Mutational study of a minibinder against an archaeal cytidine deaminase

The target was a cytidine deaminase from Archaea, possibly one domain of the protein, with the sequence: MRPSWDEYFMRLAYLVSTRATCTRRKVGAVIVKDRRVLATGYNGPPKGLAHCDVTGCIREELDIPSGERHELCRGLHAEQNAIIQAAVHGVSIKDATIYVTNHPCVVCAKMIINAEITLSMRSSWRSTMFLLSL

The starting minibinder had the sequence: QYYYKFPSKKEMTERLKEHKERRKKLGVSEKVLKKFKEALEALEKALEEGNEAKANVAMLFVDDFLQFAEEKPSLEEFAERFLDNFFEVIDQ

This is the structural model for those sequences.
Amino acid sequence: MRPSWDEYFMRLAYLVSTRATCTRRKVGAVIVKDRRVLATGYNGPPKGLAHCDVTGCIREELDIPSGERHELCRGLHAEQNAIIQAAVHGVSIKDATIYVTNHPCVVCAKMIINAEITLSMRSSWRSTMFLLSL
Amino acid sequence: QYYYKFPSKKEMTERLKEHKERRKKLGVSEKVLKKFKEALEALEKALEEGNEAKANVAMLFVDDFLQFAEEKPSLEEFAERFLDNFFEVIDQ
Repeated sequence: MRPSWDEYFMRLAYLVSTRATCTRRKVGAVIVKDRRVLATGYNGPPKGLAHCDVTGCIREELDIPSGERHELCRGLHAEQNAIIQAAVHGVSIKDATIYVTNHPCVVCAKMIINAEITLSMRSSWRSTMFLLSL
Repeated sequence: QYYYKFPSKKEMTERLKEHKERRKKLGVSEKVLKKFKEALEALEKALEEGNEAKANVAMLFVDDFLQFAEEKPSLEEFAERFLDNFFEVIDQ
């Protein structure tokens, strides 16, 4: 069966998330306009730094409960990396749609609003609860 | 399995009406009810202003809050922090 465009791009965001090396959660994002993918991102450290599957998660090293002290994480969020990729490539994302596999955190939600892009994802308060419990 | 749909303006308007009715039936404290009413008002304002990105994000948070509050009405501290985060995002 032929998927809808939204289903197609959500599946693509999921595929992107499989590249993430975070030991706690793998997140993927794709930015789309006029049915064209403009940028992708998955959570992970800045370019040139070792990934968490090599260095270990600092929050696990400090025995921090899941969903707390996310500011200690060395990695960037999938949404952040996708927006940054668009900027690096000089591609405008205004009025695009960002498809994300997980609920955005407060910082990413602010960035999405200021980038003037819209969000598509599956809604789940349990996913939000983990992100906002800090 | 995944819901991918970006709501149209019409769909967001209809969801807002439904959410106002769902709020009336929540078993949360009066303090949380008042704060959530303010969240619904902020979402409505974003829709009226035509700020689609803000309205879309606000709707996501509102949808998630309602699901949480219907399932866990006694978790007041988490509900308050959730709504604080909502306003941090929306009031920028």

All structures and effects on binding described here were computed from predicted models of the interface, and none was measured.

1. The first variant carried Q1D/E41K/A53S/Q67E. In the starting binder, the Q1 backbone hydrogen-bonded to target R122, A53 lay against target E116, Q67 engaged target S123 and W125, and E41 had no stable contact. The variant outperformed the starting design in silico, and its mutations were carried forward. S53 reached target I113 and hydrogen-bonded to the backbone of target I117, while D1 moved to target S124 and E67 kept only the tryptophan contact. The new hydroxyl may have anchored the binder's third helix, although its effect was not isolated.

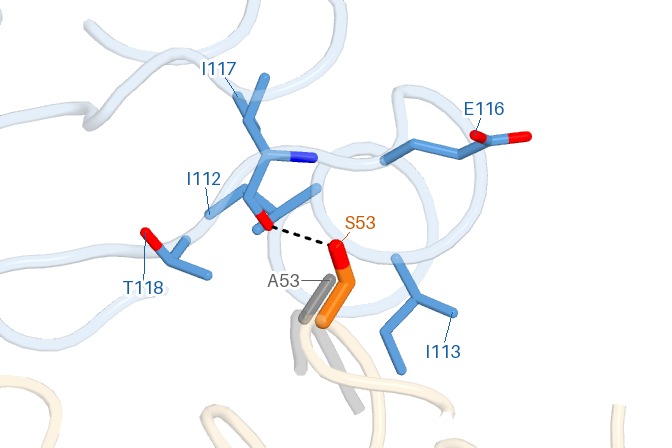
A53S near target I112, I113, E116, I117 and T118, with the old side chain in gray, the new one in orange and target residues in blue. Only one of the repeated predictions is pictured each time, with dashes for its possible hydrogen bonds; a bond that most other predictions lack is treated as absent in the text.

2. L60I/F61K/Q92F came next. Binder L60 had rested on target H103, P104, L119 and M121, F61 on target H103 and A109, and Q92 had engaged target K110 and N114. The combination was expected to reduce affinity sharply and was discarded. No reliable binding mode emerged. Placing a charged lysine where an aromatic ring had packed was a plausible cause, but the other mutations could have contributed.

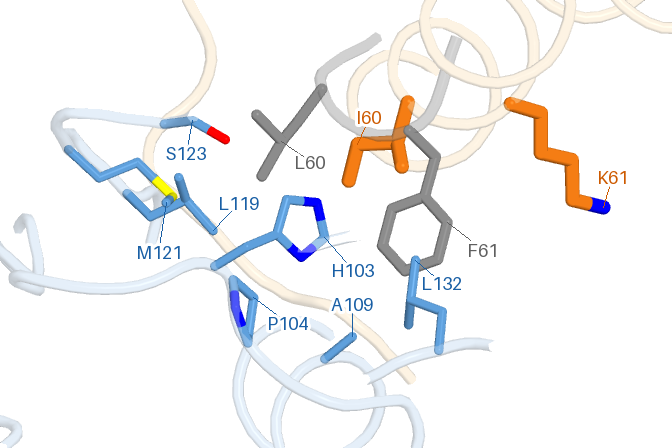
L60I/F61K superimposed on the earlier design's pose, with target H103, P104, A109, L119, M121, S123 and L132.

3. D1P/Y2F/F68Q/E88Y altered several parts of the binder. D1 had touched target S124, Y2 had paired backbones with target S123, F68 had covered target W125 and M129, and E88 had met target V106 and formed a salt bridge with target K110. This variant underperformed the best design so far by a wide margin in silico. Its placement was uncertain, so loss of the salt bridge or of aromatic packing remained only a possible explanation.

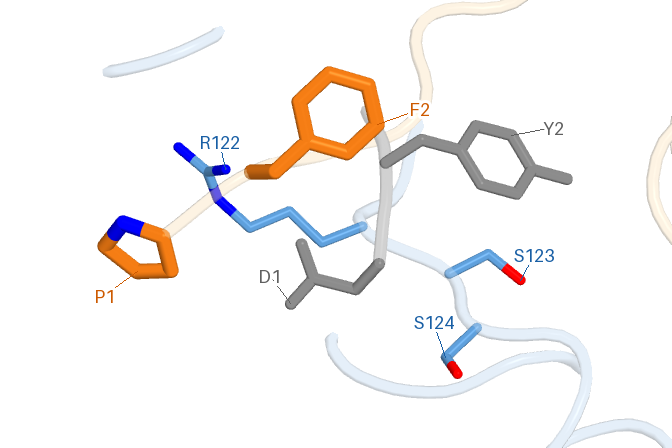
Y2F and D1P overlaid on the earlier design's pose, beside target R122, S123 and S124.

4. In Y3I/L60V/E71K, the replaced Y3 had contacted target D6, M10, S120 and M121, L60 had spanned target H103, P104, L119 and M121, and E71 had engaged target W125 and formed a salt bridge with target R126. These mutations were expected to enhance affinity and were retained. V60 kept target L119 and M121, K71 lay on target W125, and I3 only grazed the target. Binder K54 and F82 gained contacts with target I113 and H103, respectively, suggesting that smaller side chains let the helices settle differently.

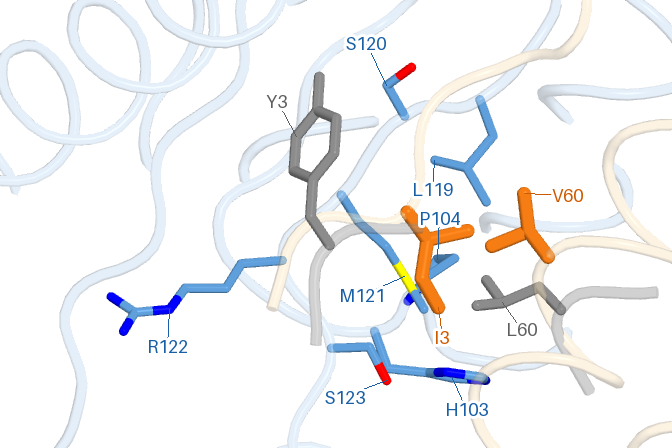
Y3I/L60V with target H103, P104, L119, S120, M121, R122 and S123.

5. The next variant was D1E/K72L/F82Y/V89L. Binder D1 had brushed target R122 and S123, K72 had lain on target W125, F82 on target H103, T128 and L132, and V89 on target V106 and A109. In silico it greatly underperformed the best design so far. The binder shifted: L72 left the tryptophan, Y82 hydrogen-bonded to target H103, L89 met target A109, K110 and I113, and N56 lost its packing against target T118. The larger residue at 89 may have displaced the helix, though the cause was not separable.

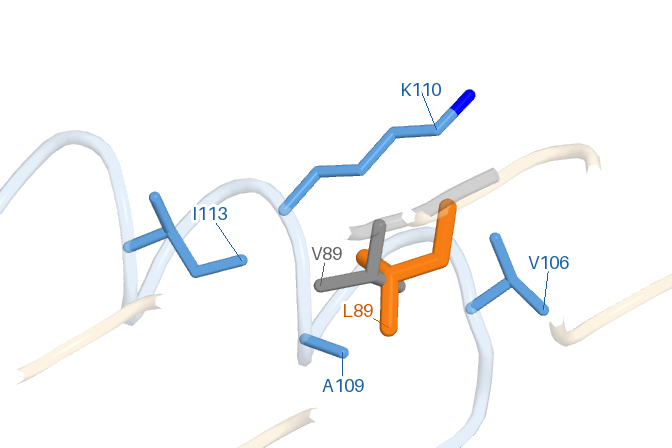
V89L among target V106, A109, K110 and I113.

6. D1Y/F68I replaced two binder residues with only marginal contacts, D1 near target R122 and S123, and F68 near target W125 and T128. A large reduction in affinity was expected, and the pair was dropped. The complex could not be modelled with confidence, and the faint original contacts did not explain so large an effect.

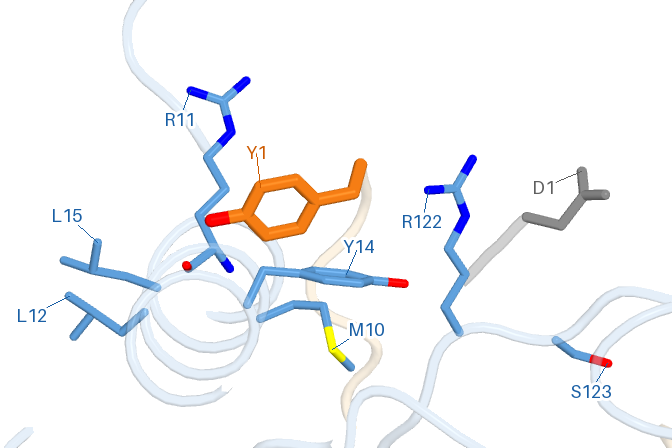
D1Y placed on the earlier design's pose, with target M10, R11, L12, Y14, L15, R122 and S123.

7. D1Q/N56R/D63N/N85D removed two asparagines from the binder's interface. N56 had lain against target T118 and hydrogen-bonded to the backbone of target L119, and N85 had touched target V106; D1 and D63 had made little or no contact. The variant strongly underperformed in silico and was rejected. It had no dependable pose. Arginine may have been too long to preserve the backbone bond, and aspartate may have been poorly suited to a nonpolar neighbour.

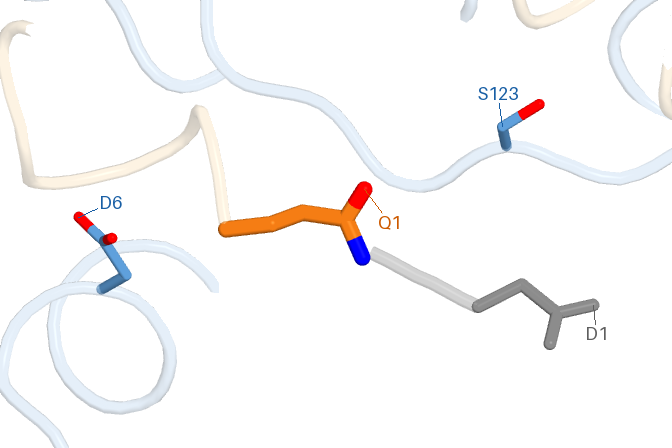
D1Q superimposed on the earlier design's pose, near target D6 and S123.

8. The single mutation E52Y changed a residue of the binder's third helix that only skimmed target T118. It was expected to reduce affinity and was not kept. The tyrosine found no lasting partner. Elsewhere, binder L75 and Q92 gained contacts with target M129 and N114, while F78 lost target T128, a mixed pattern that gave no clear reason for the result.

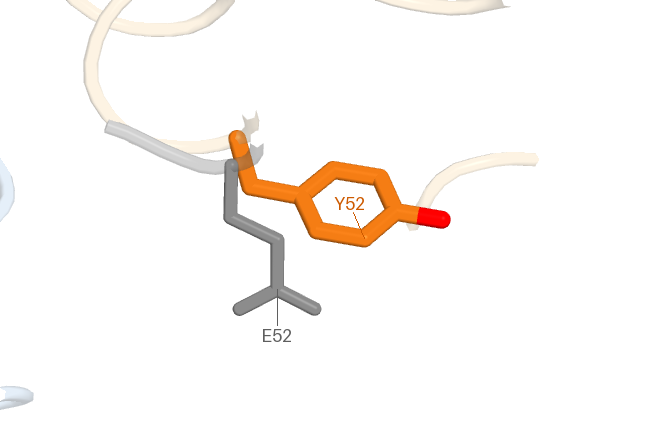
E52Y, with no target residue close enough to be drawn.

9. N56K changed only the binder asparagine that touched target T118 and bonded to the backbone of target L119. On its own, this mutation severely underperformed the best design so far in silico. No trustworthy pose remained. The site probably required a short, neutral amide at a set distance from the target backbone, which a long cationic chain could not supply. The same reasoning could account for variant 7, which contained N56R.

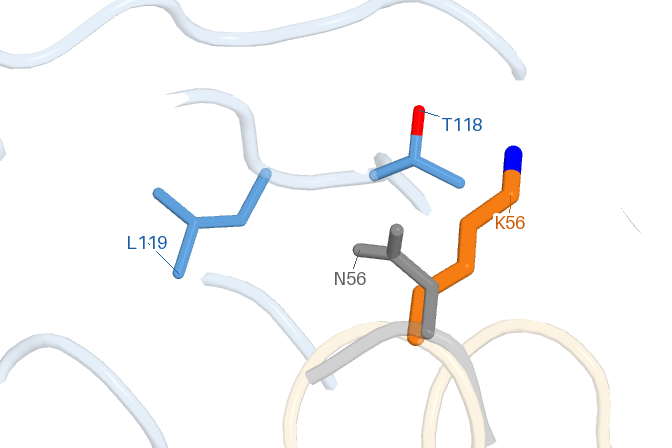
N56K overlaid on the earlier design's pose, beside target T118 and L119.

10. P7N replaced a proline in the binder's N-terminal loop that had no persistent contact with the target. The variant outperformed the best design so far in silico and took its place. N7 likewise stayed off the target, and binder F78 lost its contact with target T128. The contacts did not explain the gain, although releasing proline's backbone constraint might have helped the preceding residues lie along the target.

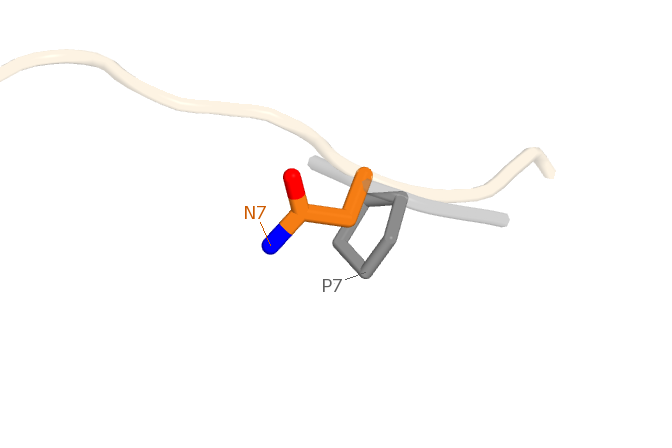
P7N, with no target residue within drawing range.

11. D1A/I90L paired the removal of binder D1, by then in a salt bridge with target R122, with a change at I90, which had no stable target contact. Affinity was expected to be reduced, so both original residues stayed. A1 still touched target R122 but could not pair with its charge, and L90 remained out of contact. The lost salt bridge was the likelier cause.

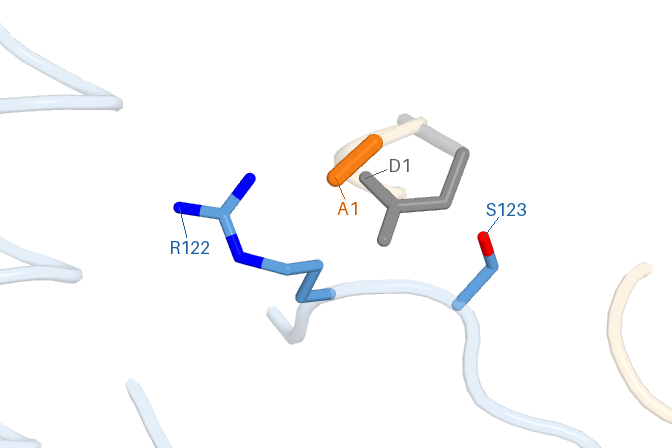
D1A beside target R122 and S123.

12. I3H/K71R altered binder I3, which by then rested against target D6, E7, M10 and R122, and K71, which lay on target W125. This variant underperformed in silico and was set aside. R71 preserved the tryptophan contact, but H3 paired backbones with target M121 in place of binder Y4, and binder K5 lost its salt bridge to target D6. The N-terminal segment appeared to have slipped into a less favorable alignment.

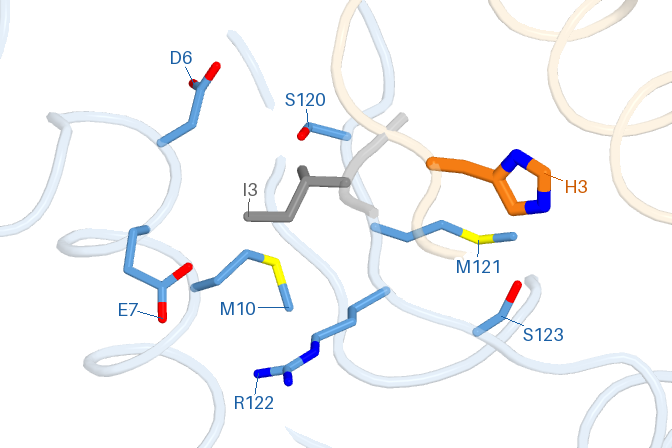
I3H with target D6, E7, M10, S120, M121, R122 and S123.

13. D64E/D91E lengthened two acidic binder side chains by one methylene each. D64 had hydrogen-bonded to target H103 and T128, whereas D91 had no regular partner on the target. The pair was expected to enhance affinity and was carried forward. E64 kept a bond to target H103, added bonds to target S124 and the backbone of S124 and W125, and touched target F130. Since E91 remained out of contact, the longer reach of the carboxylate at 64 was the more plausible source of the gain.

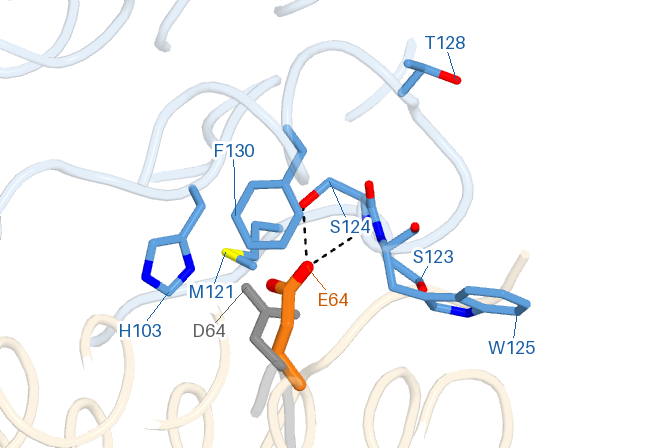
D64E among target H103, M121, S123, S124, W125, T128 and F130.

14. Y2Q/K71E/F82Y followed. Binder Y2 had paired backbones with target S123, K71 had rested on target W125, and F82 on target H103, F130 and L134. In silico the variant outperformed the best design so far, and all three mutations were adopted, returning position 71 to glutamate. Q2 kept the backbone pairing, E71 scarcely reached the tryptophan, and Y82 hydrogen-bonded to target H103. Binder E64 also gained contacts with target S123 and W125. The tyrosine hydroxyl may have helped, but the same bond had formed in variant 5, so it did not ensure a gain.

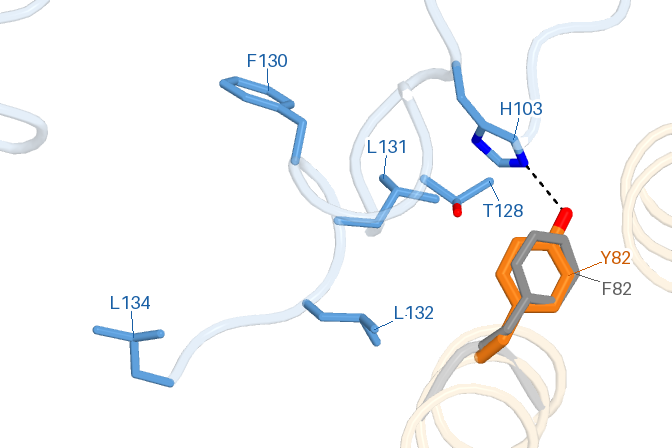
F82Y with target H103, T128, F130, L131, L132 and L134.

15. I3R/Y4F changed adjacent residues in the binder's N-terminal loop. I3 had touched target E7, M10 and R122, while Y4 had made backbone hydrogen bonds to target S120 and M121 and a further bond to target S123. The mutations were expected to reduce affinity and were not retained. R3 formed a salt bridge with target D6, but F4 made only glancing contacts and binder Q2 lost its pairing with target S123. The new charge pair apparently could not compensate for the loosened hydrogen-bond network.

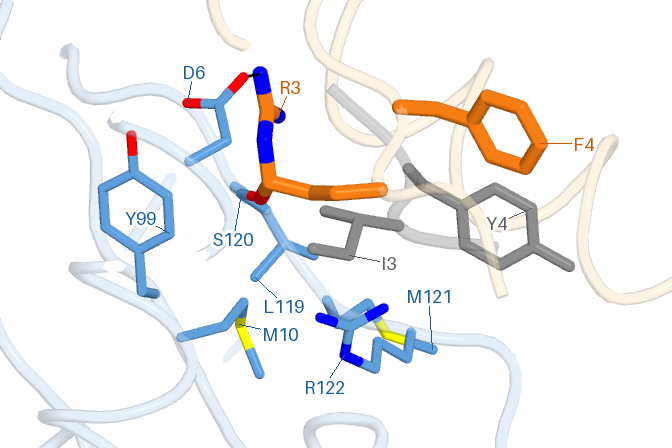
I3R/Y4F near target D6, M10, Y99, L119, S120, M121 and R122.

16. V57L/V60T/E64D/F68L ran along the binder's third helix. V57 had contacted target I113, V60 target L119 and M121, and F68 target W125, while E64 had hydrogen-bonded to target S123, S124 and W125. The variant underperformed heavily in silico, leaving the best design so far unchanged. Its position on the target could not be established. A polar threonine at a hydrophobic site and a shortened acid were both plausible liabilities, but neither was tested alone.

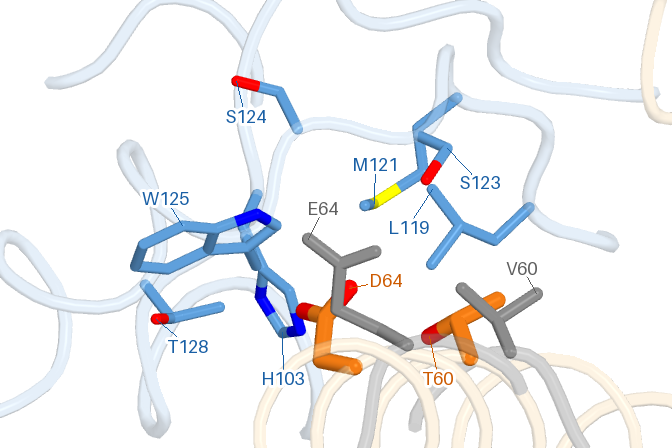
E64D and V60T placed on the earlier design's pose, with target H103, L119, M121, S123, S124, W125 and T128.

17. D1R/N56E/F78M replaced binder D1, which had engaged target R122, N56, which had met target T118 and the L119 backbone, and F78, which by then lacked a stable contact. A reduction in affinity was expected, and the variant was discarded. R1 gained contacts with target S123 but brought a positive charge close to target R122. E56 still touched target T118 but lost the backbone bond, and M78 made no lasting contact. Charge repulsion, the missing bond or both could have been responsible.

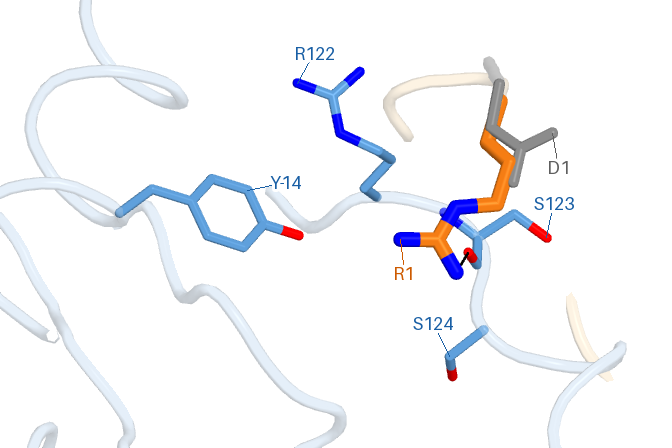
D1R beside target Y14, R122, S123 and S124.

18. E64G removed the binder side chain that had lain against target H103, M121 and W125 and bonded to target S123 and the backbone of S124 and W125. It underperformed the best design so far in silico, and the glutamate was kept. G64 had no consistent contact, and binder Y4 and F68 lost their packing on target M121 and W125, respectively. A new bond from binder E67 to target S123 seemed insufficient to replace the glutamate's network, and glycine may also have weakened the helix.

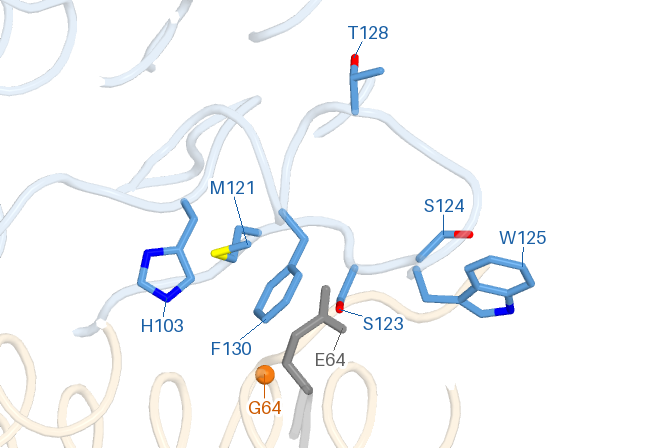
E64G among target H103, M121, S123, S124, W125, T128 and F130.

The best design overall was variant 14, which far outperformed the starting design in silico and had a confidently predicted interface. It carried Q1D/Y2Q/Y3I/P7N/E41K/A53S/L60V/D64E/Q67E/F82Y/D91E, giving the sequence: DQIYKFNSKKEMTERLKEHKERRKKLGVSEKVLKKFKEALKALEKALEEGNESKANVAMVFVDEFLEFAEEKPSLEEFAERYLDNFFEVIEQ

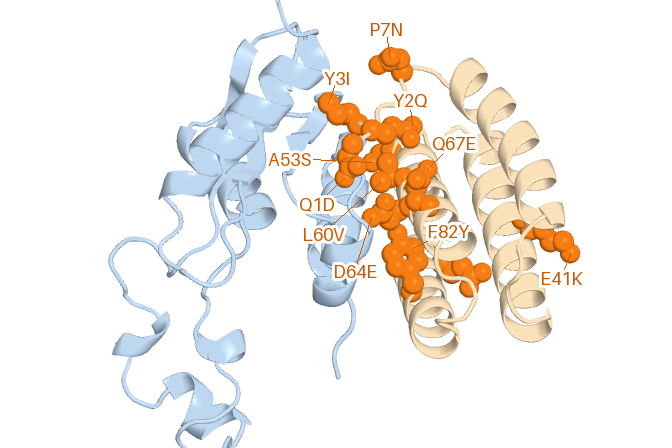
The final complex, with the target in pale blue, the binder in pale orange and side chains that differ from the start as orange spheres.

The predictions favored a binder that hydrogen-bonded to the exposed target backbone from I117 to W125. On the binder's third helix, this meant a small hydroxyl at 53, asparagine at 56 and glutamate at 64, with single mutations supporting the latter two. The binder's N-terminal loop followed the same stretch, pairing with target M121 and S123. It fared best with aspartate at 1 near target R122, isoleucine at 3 against target M10, tyrosine at 4 and asparagine rather than proline at 7, while K5 paired with target D6.

Around these bonds, the favored design placed valines at binder 57, 60 and 89 against target I113, L119 and M121, and V106 and A109, respectively. Binder F61 and Y82 met target H103, F68 and K72 lay on target W125, and E88 paired with target K110. These preferences were less certain because the positions changed only in combinations. The predictions most directly disfavored lysine at binder 56, glycine at 64 and tyrosine at 52. The combined variants also argued against other charged residues at 56, polar or charged replacements at 60 and 61, a positive charge beside target R122, and mutations at 3 and 4 that disturbed the backbone pairing.